User: A lysine on one helix of my target, a DUF1987 domain-containing protein from Bacteroidota, meets all three CDR loops of a nanobody.

Target: MEPLYIEGTDESPEIILDKSAGNFEFKGKSLPEDVKAFYNPVLEWLDGYIANPNPDTVVNFRMDYFNSASAKQIMDILTCFEKVYQKGNDVLIRWHFASDDEDMEDAGASYEGIVDLPIELIAY

Starting nanobody: QLQLVESGGGLVQAGGSMRLSCAASGSIASNIVGWHRQAPGKQRELVAAIFLTLTMYDDSVKGRFTISRDNTKNTVYLQMNSLKVEDTAVYYCARDGDDDLGFDYWGQGTQVTVSS

Predicted starting complex, target first:
Amino acid sequence: MEPLYIEGTDESPEIILDKSAGNFEFKGKSLPEDVKAFYNPVLEWLDGYIANPNPDTVVNFRMDYFNSASAKQIMDILTCFEKVYQKGNDVLIRWHFASDDEDMEDAGASYEGIVDLPIELIAY
Amino acid sequence: QLQLVESGGGLVQAGGSMRLSCAASGSIASNIVGWHRQAPGKQRELVAAIFLTLTMYDDSVKGRFTISRDNTKNTVYLQMNSLKVEDTAVYYCARDGDDDLGFDYWGQGTQVTVSS
């Protein structure tokens, strides 16, 4: 399964989805003009990953900001990893937030309450 | 088709409080709902949004405004505290569309006027 790499911009996150390296990262800001067009390749990749996942999956979210439309797409991404977890594989979400960013901390805590996934909230 | 009706606007003195309500004609429980405002001569701006339990705020209103919802009433609220003259605007409730490109369903708006 080929890795997916999306270069970050001022308005869209850097995304690394690499099964063989075990590297799953979302970093930066998310306010793309066409949120569905931006995230569709990510969700398609994850559908393929669900079919044959690694026994252990660690996902790092290092978001600086995201708008409400992106929040909905992030929920769909977490649901994909929830499916991997429900199949009996180990999955851990690491949700990073700046120590002075209450909004990002609260967002991570909200997702933790919604999905059936281990989510670790990590201040930096 | 989905209808959104805002209420609760009016005249208030600076430093005061006001609560806006947005009643939907159908379920909005799984949707993004946002409060927007438009001051005279300015572009409409998103003030606050709610999606499931996530809430998001414009920096100009953080700590003063609170968005919430009651899904049993299909209603979203905007509690506005410590109001400033610059909060004067028409406030609109909106729900996202299926195309994820923004808000497709809009209320008629309710005027909020903050006097000094």
């Amino acid at each position: 399964m080929e890795p997916l790499y999306i270069e970050g911009t001022d308005e869209s996150p850097e995304i690394i989805l690499d099964k063989s390296a075990g590297n799953f990262e979302f970093k930066g800001k998310s306010l793309p003009e066409d949120v569905k067009a931006f995230y569709n390749p990510v969700l398609e990749w994850l559908d393929g990953y669900i079919a044959n996942p690694n026994p252990d999956t660690v996902v790092n979210f290092r978001m600086d900001y995201f708008n409400s439309a992106s929040a909905k797409q992030i929920m769909d991404i977490l649901t994909c990893f929830e499916k991997v977890y429900q199949k009996g594989n180990d999955v851990l979400i690491r949700w990073h937030f700046a120590s002075d960013d209450e909004d990002m901390e609260d967002a991570g805590a909200s997702y933790e309450g919604i999905v059936d996934l281990p989510i670790e909230l990590i201040a930096y | 088709q989905l209808q959104l009706v805002e209420s609760g606007g009016g005249l208030v003195q600076a430093g005061g409080s006001m609560r806006l309500s947005c009643a939907a004609s159908g379920s909005i429980a799984s949707n993004i709902v946002g409060w927007h405002r438009q001051a005279p001569g300015k572009q409409r701006e998103l003030v606050a949004a709610i999606f499931l339990t996530l809430t998001m705020y414009d920096d100009s209103v953080k700590g003063r405004f609170t968005i919430s919802r009651d899904n049993t009433k299909n209603t979203v609220y905007l509690q506005m505290n410590s109001l400033k003259v610059e909060d004067t605007a028409v406030y609109y409730c909106a729900r996202d569309g299926d195309d994820d490109l923004g808000f497709d369903y809009w209320g008629q708006g309710t005027q909020v006027t903050v006097s000094s």

What surrounds it?

Reply: That is target K72, which forms a salt bridge with binder D96 and lies against binder I32 and F51. Numbering is sequential along each chain, not by an antibody scheme. All structures and binding outcomes here are computed, not measured.

User: What's M56F in the binder likely to do to binding?

Reply: Likely enhance it greatly, making this the best design so far. In CDR2, methionine touches only target S68, whereas phenylalanine spans F66, N67, S68 and A71. The broad ring probably covers this patch better, although CDR3 contacts also shift.

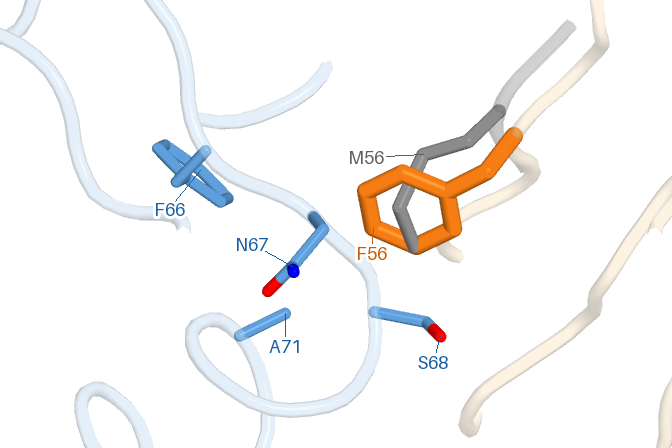
M56F, with the old side chain gray, the new one orange, and target F66, N67, S68 and A71 blue. Only one of the repeated predictions is pictured each time, with dashes for its possible hydrogen bonds; the description keeps to bonds found in a majority of the models.

User: Does adding I32L, L54I and F56R cost predicted affinity?

Reply: Yes, a large loss is predicted. The original residues cover target S68, K72 and the surface around F66 and Y111. No reliable pose emerges for the variant, so the blame cannot be divided.

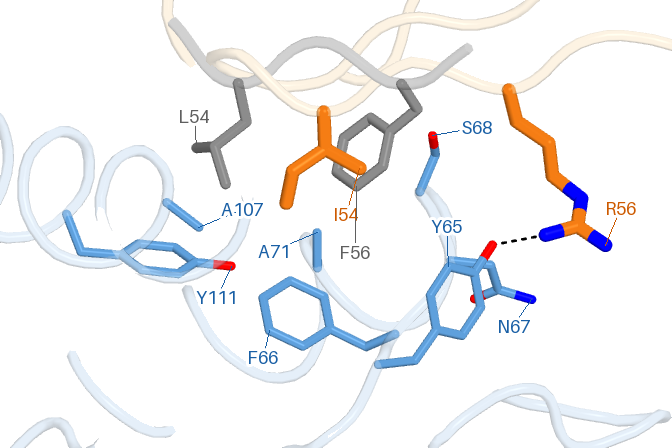
L54I and F56R near target F66, S68, A107 and Y111.

User: How would binding shift with L54V alone?

Reply: It would likely weaken sharply. This CDR2 leucine reaches target F66, A107, S110 and Y111, while valine keeps only A107 and Y111. Though still hydrophobic, it seems too short to span the patch.

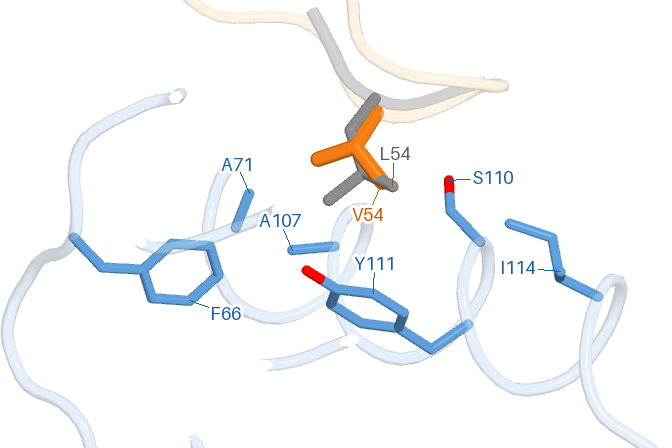
L54V near target F66, A107, S110 and Y111.

User: Is it true that I32D, F56Y and L101K would leave binding unaffected?

Reply: No, predicted binding drops steeply, with no dependable pose. Charges replace hydrophobic side chains that both touch target K72, which may be costly. Tyrosine's own effect remains unknown.

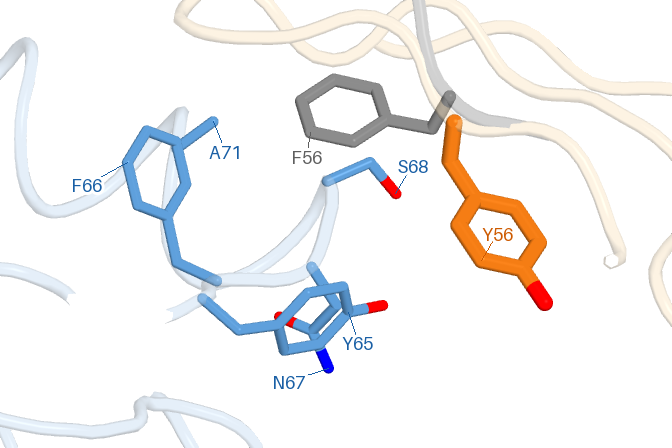
F56Y laid onto the earlier design's pose, near target F66, N67 and S68.

User: What's A49H likely to do?

Reply: Likely nothing much, so it is not kept. Alanine in CDR2 grazes target S68, and histidine rests against it with a hydrogen bond. Binder L101 meanwhile loses target K72 and Q73, perhaps cancelling the gain.

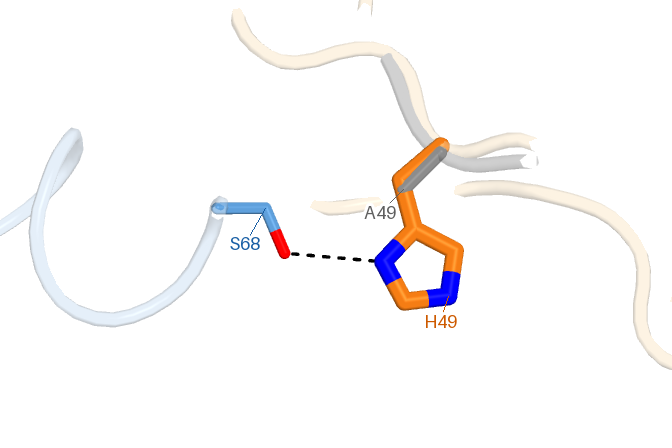
A49H beside target S68.

User: Is the S30I, T53S, L54V variant expected to lose affinity?

Reply: Yes, a heavy loss is expected, and its placement is uncertain. Beforehand, binder S30 skims target K72 and binder T53 hydrogen-bonds to target S110. L54V is harmful alone and could explain the result.

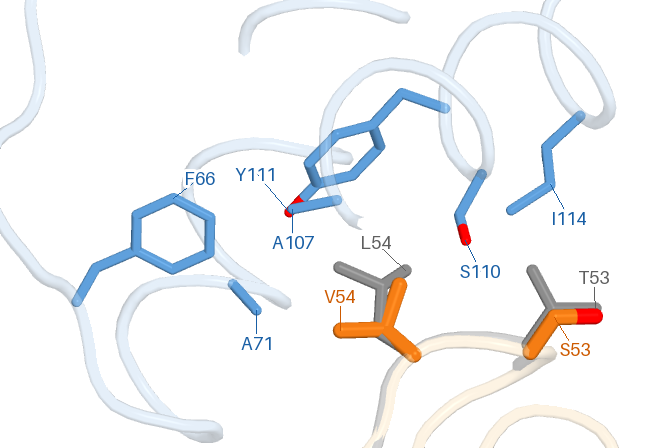
L54V and T53S laid onto the earlier design's pose, near target A107, S110 and Y111.

User: How would binding shift if the binder took on I32V, F51V and D100E?

Reply: It would probably weaken greatly. Both valines still touch target K72, but position 32 loses target S68, and position 51 loses target A71 and M75. Binder E100 gains target K36 and a hydrogen bond to Q73, apparently too little to compensate, especially as neighboring CDR3 contacts disappear.

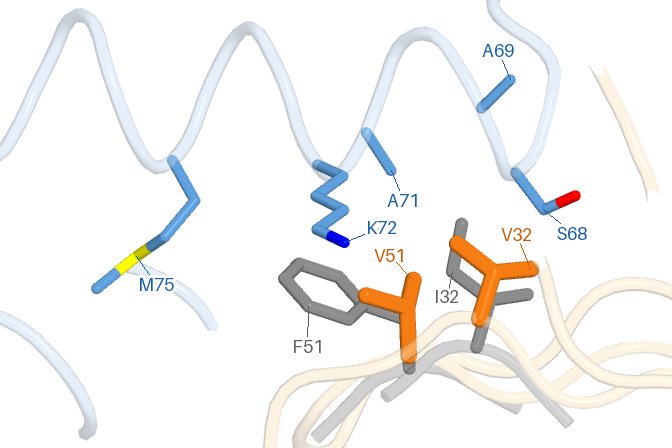
F51V and I32V near target S68, A71, K72 and M75.

User: Would S30E, D100T and G102E leave binding unaffected?

Reply: No, predicted binding rises, and they join M56F in the best design so far. Position 30 still only brushes target K72, and positions 100 and 102 have no lasting contact before or after. Binder L101 gains target K36, but the contacts do not clearly explain the improvement.

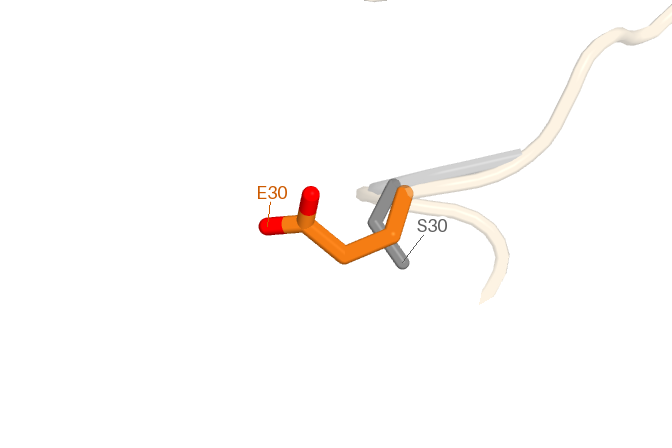
S30E, with no target residue close enough to be drawn.

User: What's G97D likely to do to that design's binding?

Reply: Likely diminish it severely. The CDR3 glycine has no stable contact, and aspartate hardly reaches target K72. That lysine's salt bridge moves from binder D96 to D99, whose backbone lets go of target K36, suggesting an unfavorable loop rearrangement in this design.

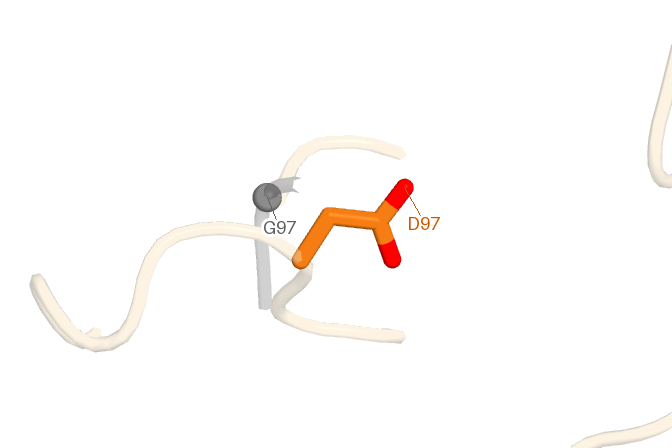
G97D, with no target residue near enough to be shown.

User: Does the F56N variant lose modelled affinity?

Reply: Yes, the modelled loss is large. Asparagine hydrogen-bonds to target Y65 and S68 and still touches N67, but gives up F66 and A71. Polar bonds seem a poor substitute for the ring's broad contact.

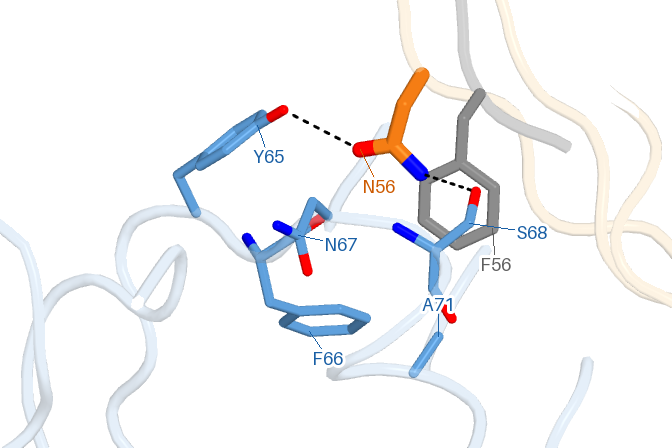
F56N near target Y65, F66, N67, S68 and A71.

User: How would binding shift with I32T, L52Y and L101Y?

Reply: It would likely weaken. Threonine only skims target S68 and K72, where isoleucine sits closely. Binder Y52 keeps leucine's contacts with target M75 and I114, and binder Y101 trades target A69 for a hydrogen bond to D76. Looser contact at 32 is a plausible but unisolated cause.

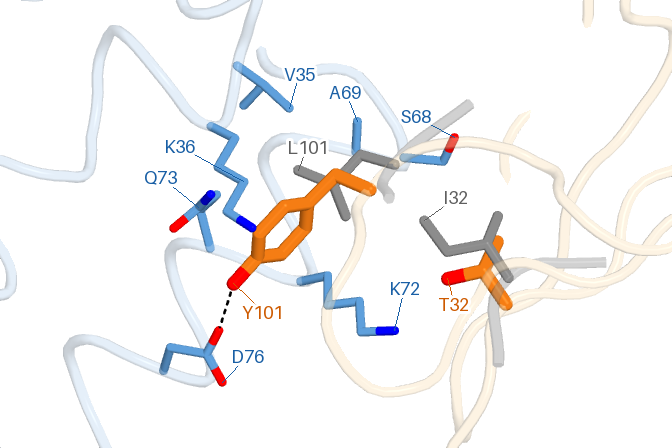
L101Y and I32T near target V35, S68, K72 and D76.

User: Is it true that I32Y, L54T and F56A would make no difference?

Reply: No, computed binding falls a long way, without a trustworthy pose. Shrinking binder 54 and 56 probably uncovers the surface around target F66 and Y111, while tyrosine may crowd target S68 and K72.

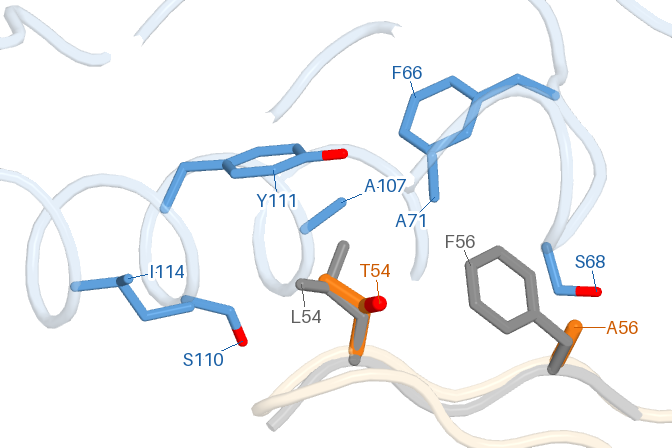
L54T and F56A laid onto the earlier design's pose, near target F66, A71 and Y111.

User: What are F56Q, D96E and L101D likely to do to binding?

Reply: Likely diminish it greatly. Binder E96 keeps the salt bridge to target K72. Glutamine, like asparagine, exchanges target F66 and A71 for hydrogen bonds, and binder D101 holds only target V35, losing K36, A69, K72 and Q73. Lost hydrophobic coverage is the probable cost.

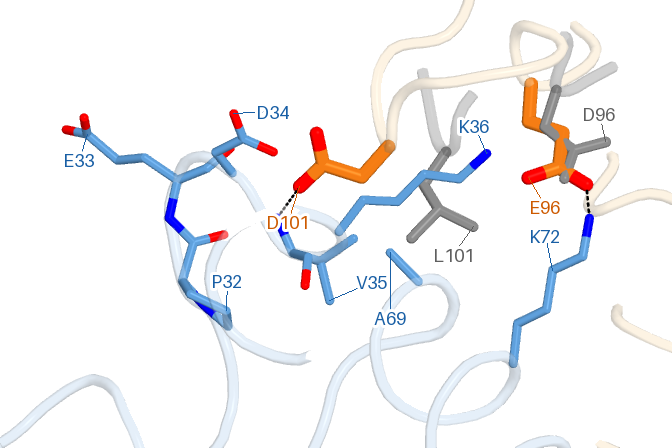
L101D and D96E near target V35, K36, A69 and K72.

User: Is the L52I, F56R, D99E variant predicted to lose affinity?

Reply: Yes, predicted affinity falls sharply. Binder I52 retains target M75 and I114, but arginine replaces the ring's contacts with a hydrogen bond to the target F66 backbone. Binder E99 also loses the backbone bond to target K36. Either loss could contribute.

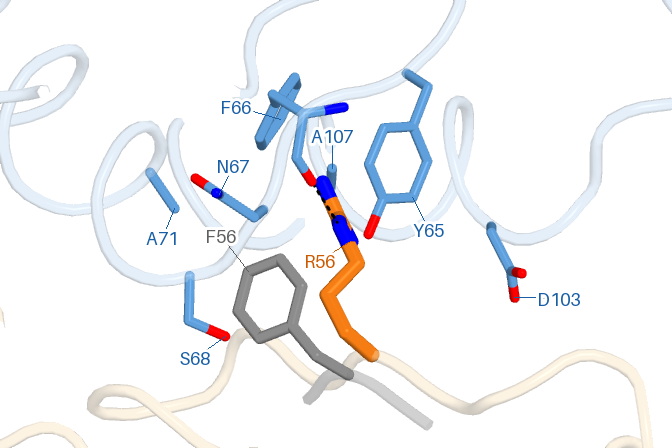
F56R near target F66, N67, S68 and D103.

User: How would binding shift with G97D, L101Y and D104A?

Reply: It would probably strengthen, and this becomes the best design so far. Tyrosine keeps leucine's contacts with target V35, K36, A69, K72 and Q73 and adds a hydrogen bond to D76. The binder's E30 backbone also bonds to target K72, while positions 97 and 104 remain without lasting contacts. No mutation can take sole credit, but the binder's D96 salt bridge survives here, so G97D's effect seems to depend on context.

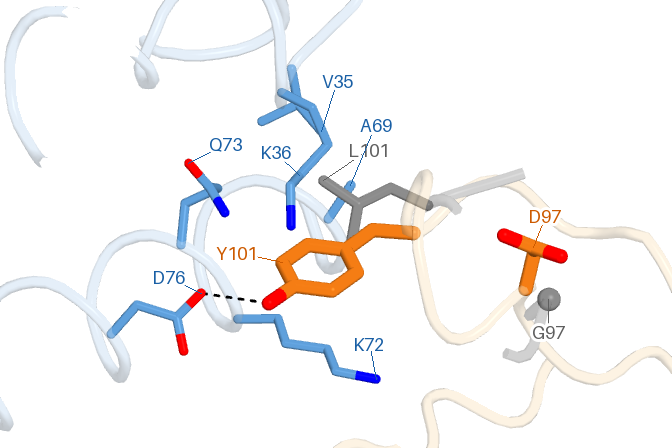
L101Y and G97D near target V35, K36, K72 and D76.

User: Would adding L52D leave binding unaffected?

Reply: Yes, essentially unaffected in the prediction, and leucine stays. Aspartate keeps target I114 but loses M75, suggesting that this contact contributes little.

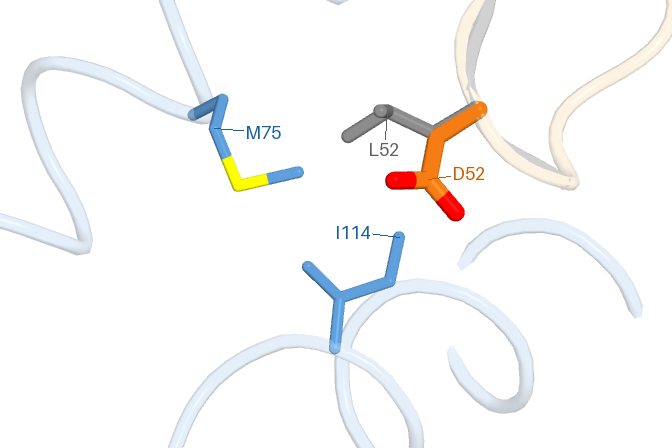
L52D beside target M75 and I114.

User: What's F51Y likely to do?

Reply: Likely nothing, so phenylalanine stays. Both rings lie against target A71, K72 and M75, and the hydroxyl gains no hydrogen bond to the target.

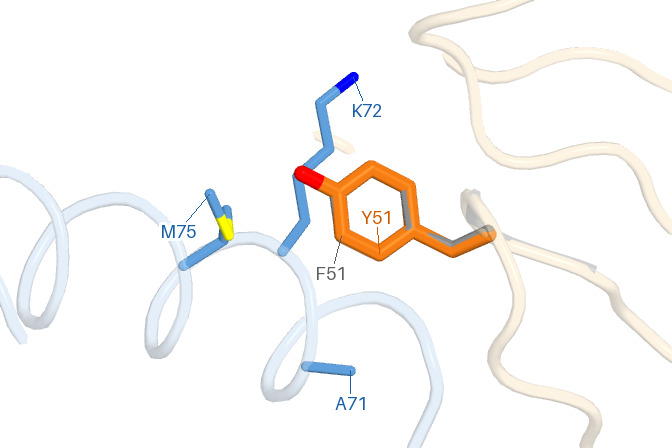
F51Y beside target A71, K72 and M75.

User: Which design is best overall?

Reply: The one carrying S30E, M56F, G97D, D100T, L101Y, G102E and D104A. It is predicted to bind far better than the start, with a confidently modelled interface.

Its sequence: QLQLVESGGGLVQAGGSMRLSCAASGSIAENIVGWHRQAPGKQRELVAAIFLTLTFYDDSVKGRFTISRDNTKNTVYLQMNSLKVEDTAVYYCARDDDDTYEFAYWGQGTQVTVSS

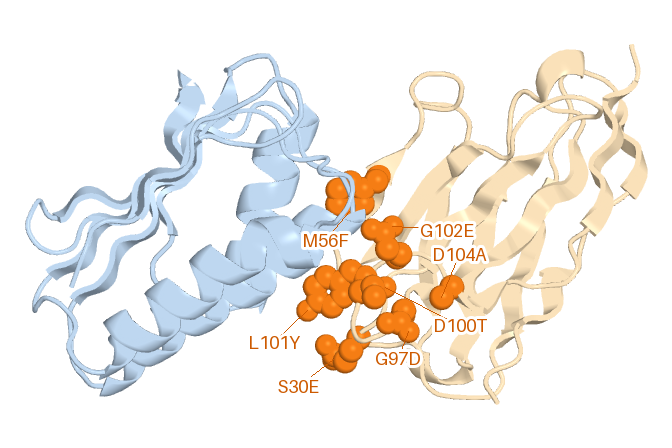
The whole final complex, with the target pale blue, the binder pale orange and side chains that differ from the start as orange spheres.

User: What does this target want from a binder?

Reply: The predictions most clearly favor hydrophobic coverage from CDR2: phenylalanine at 56 over target F66, N67, S68 and A71, and leucine at 54 against target A107, S110 and Y111. Either phenylalanine or tyrosine serves at binder 51, while 52 is more forgiving.

With less direct support, they favor enclosing target K72 with binder I32, an acid at 96 and a bulky side chain at 101, where tyrosine also reaches target D76. Binder K62 pairs with target D103, and the binder's D99 backbone holds target K36.

They argue against shortening binder 54 or making 56 small and polar, even for extra hydrogen bonds. Combined mutations also caution against shrinking 32 and 51 or placing charges at 32, 56 and 101. CDR3 mutations are best judged together, since one that hurts alone can belong to a better design.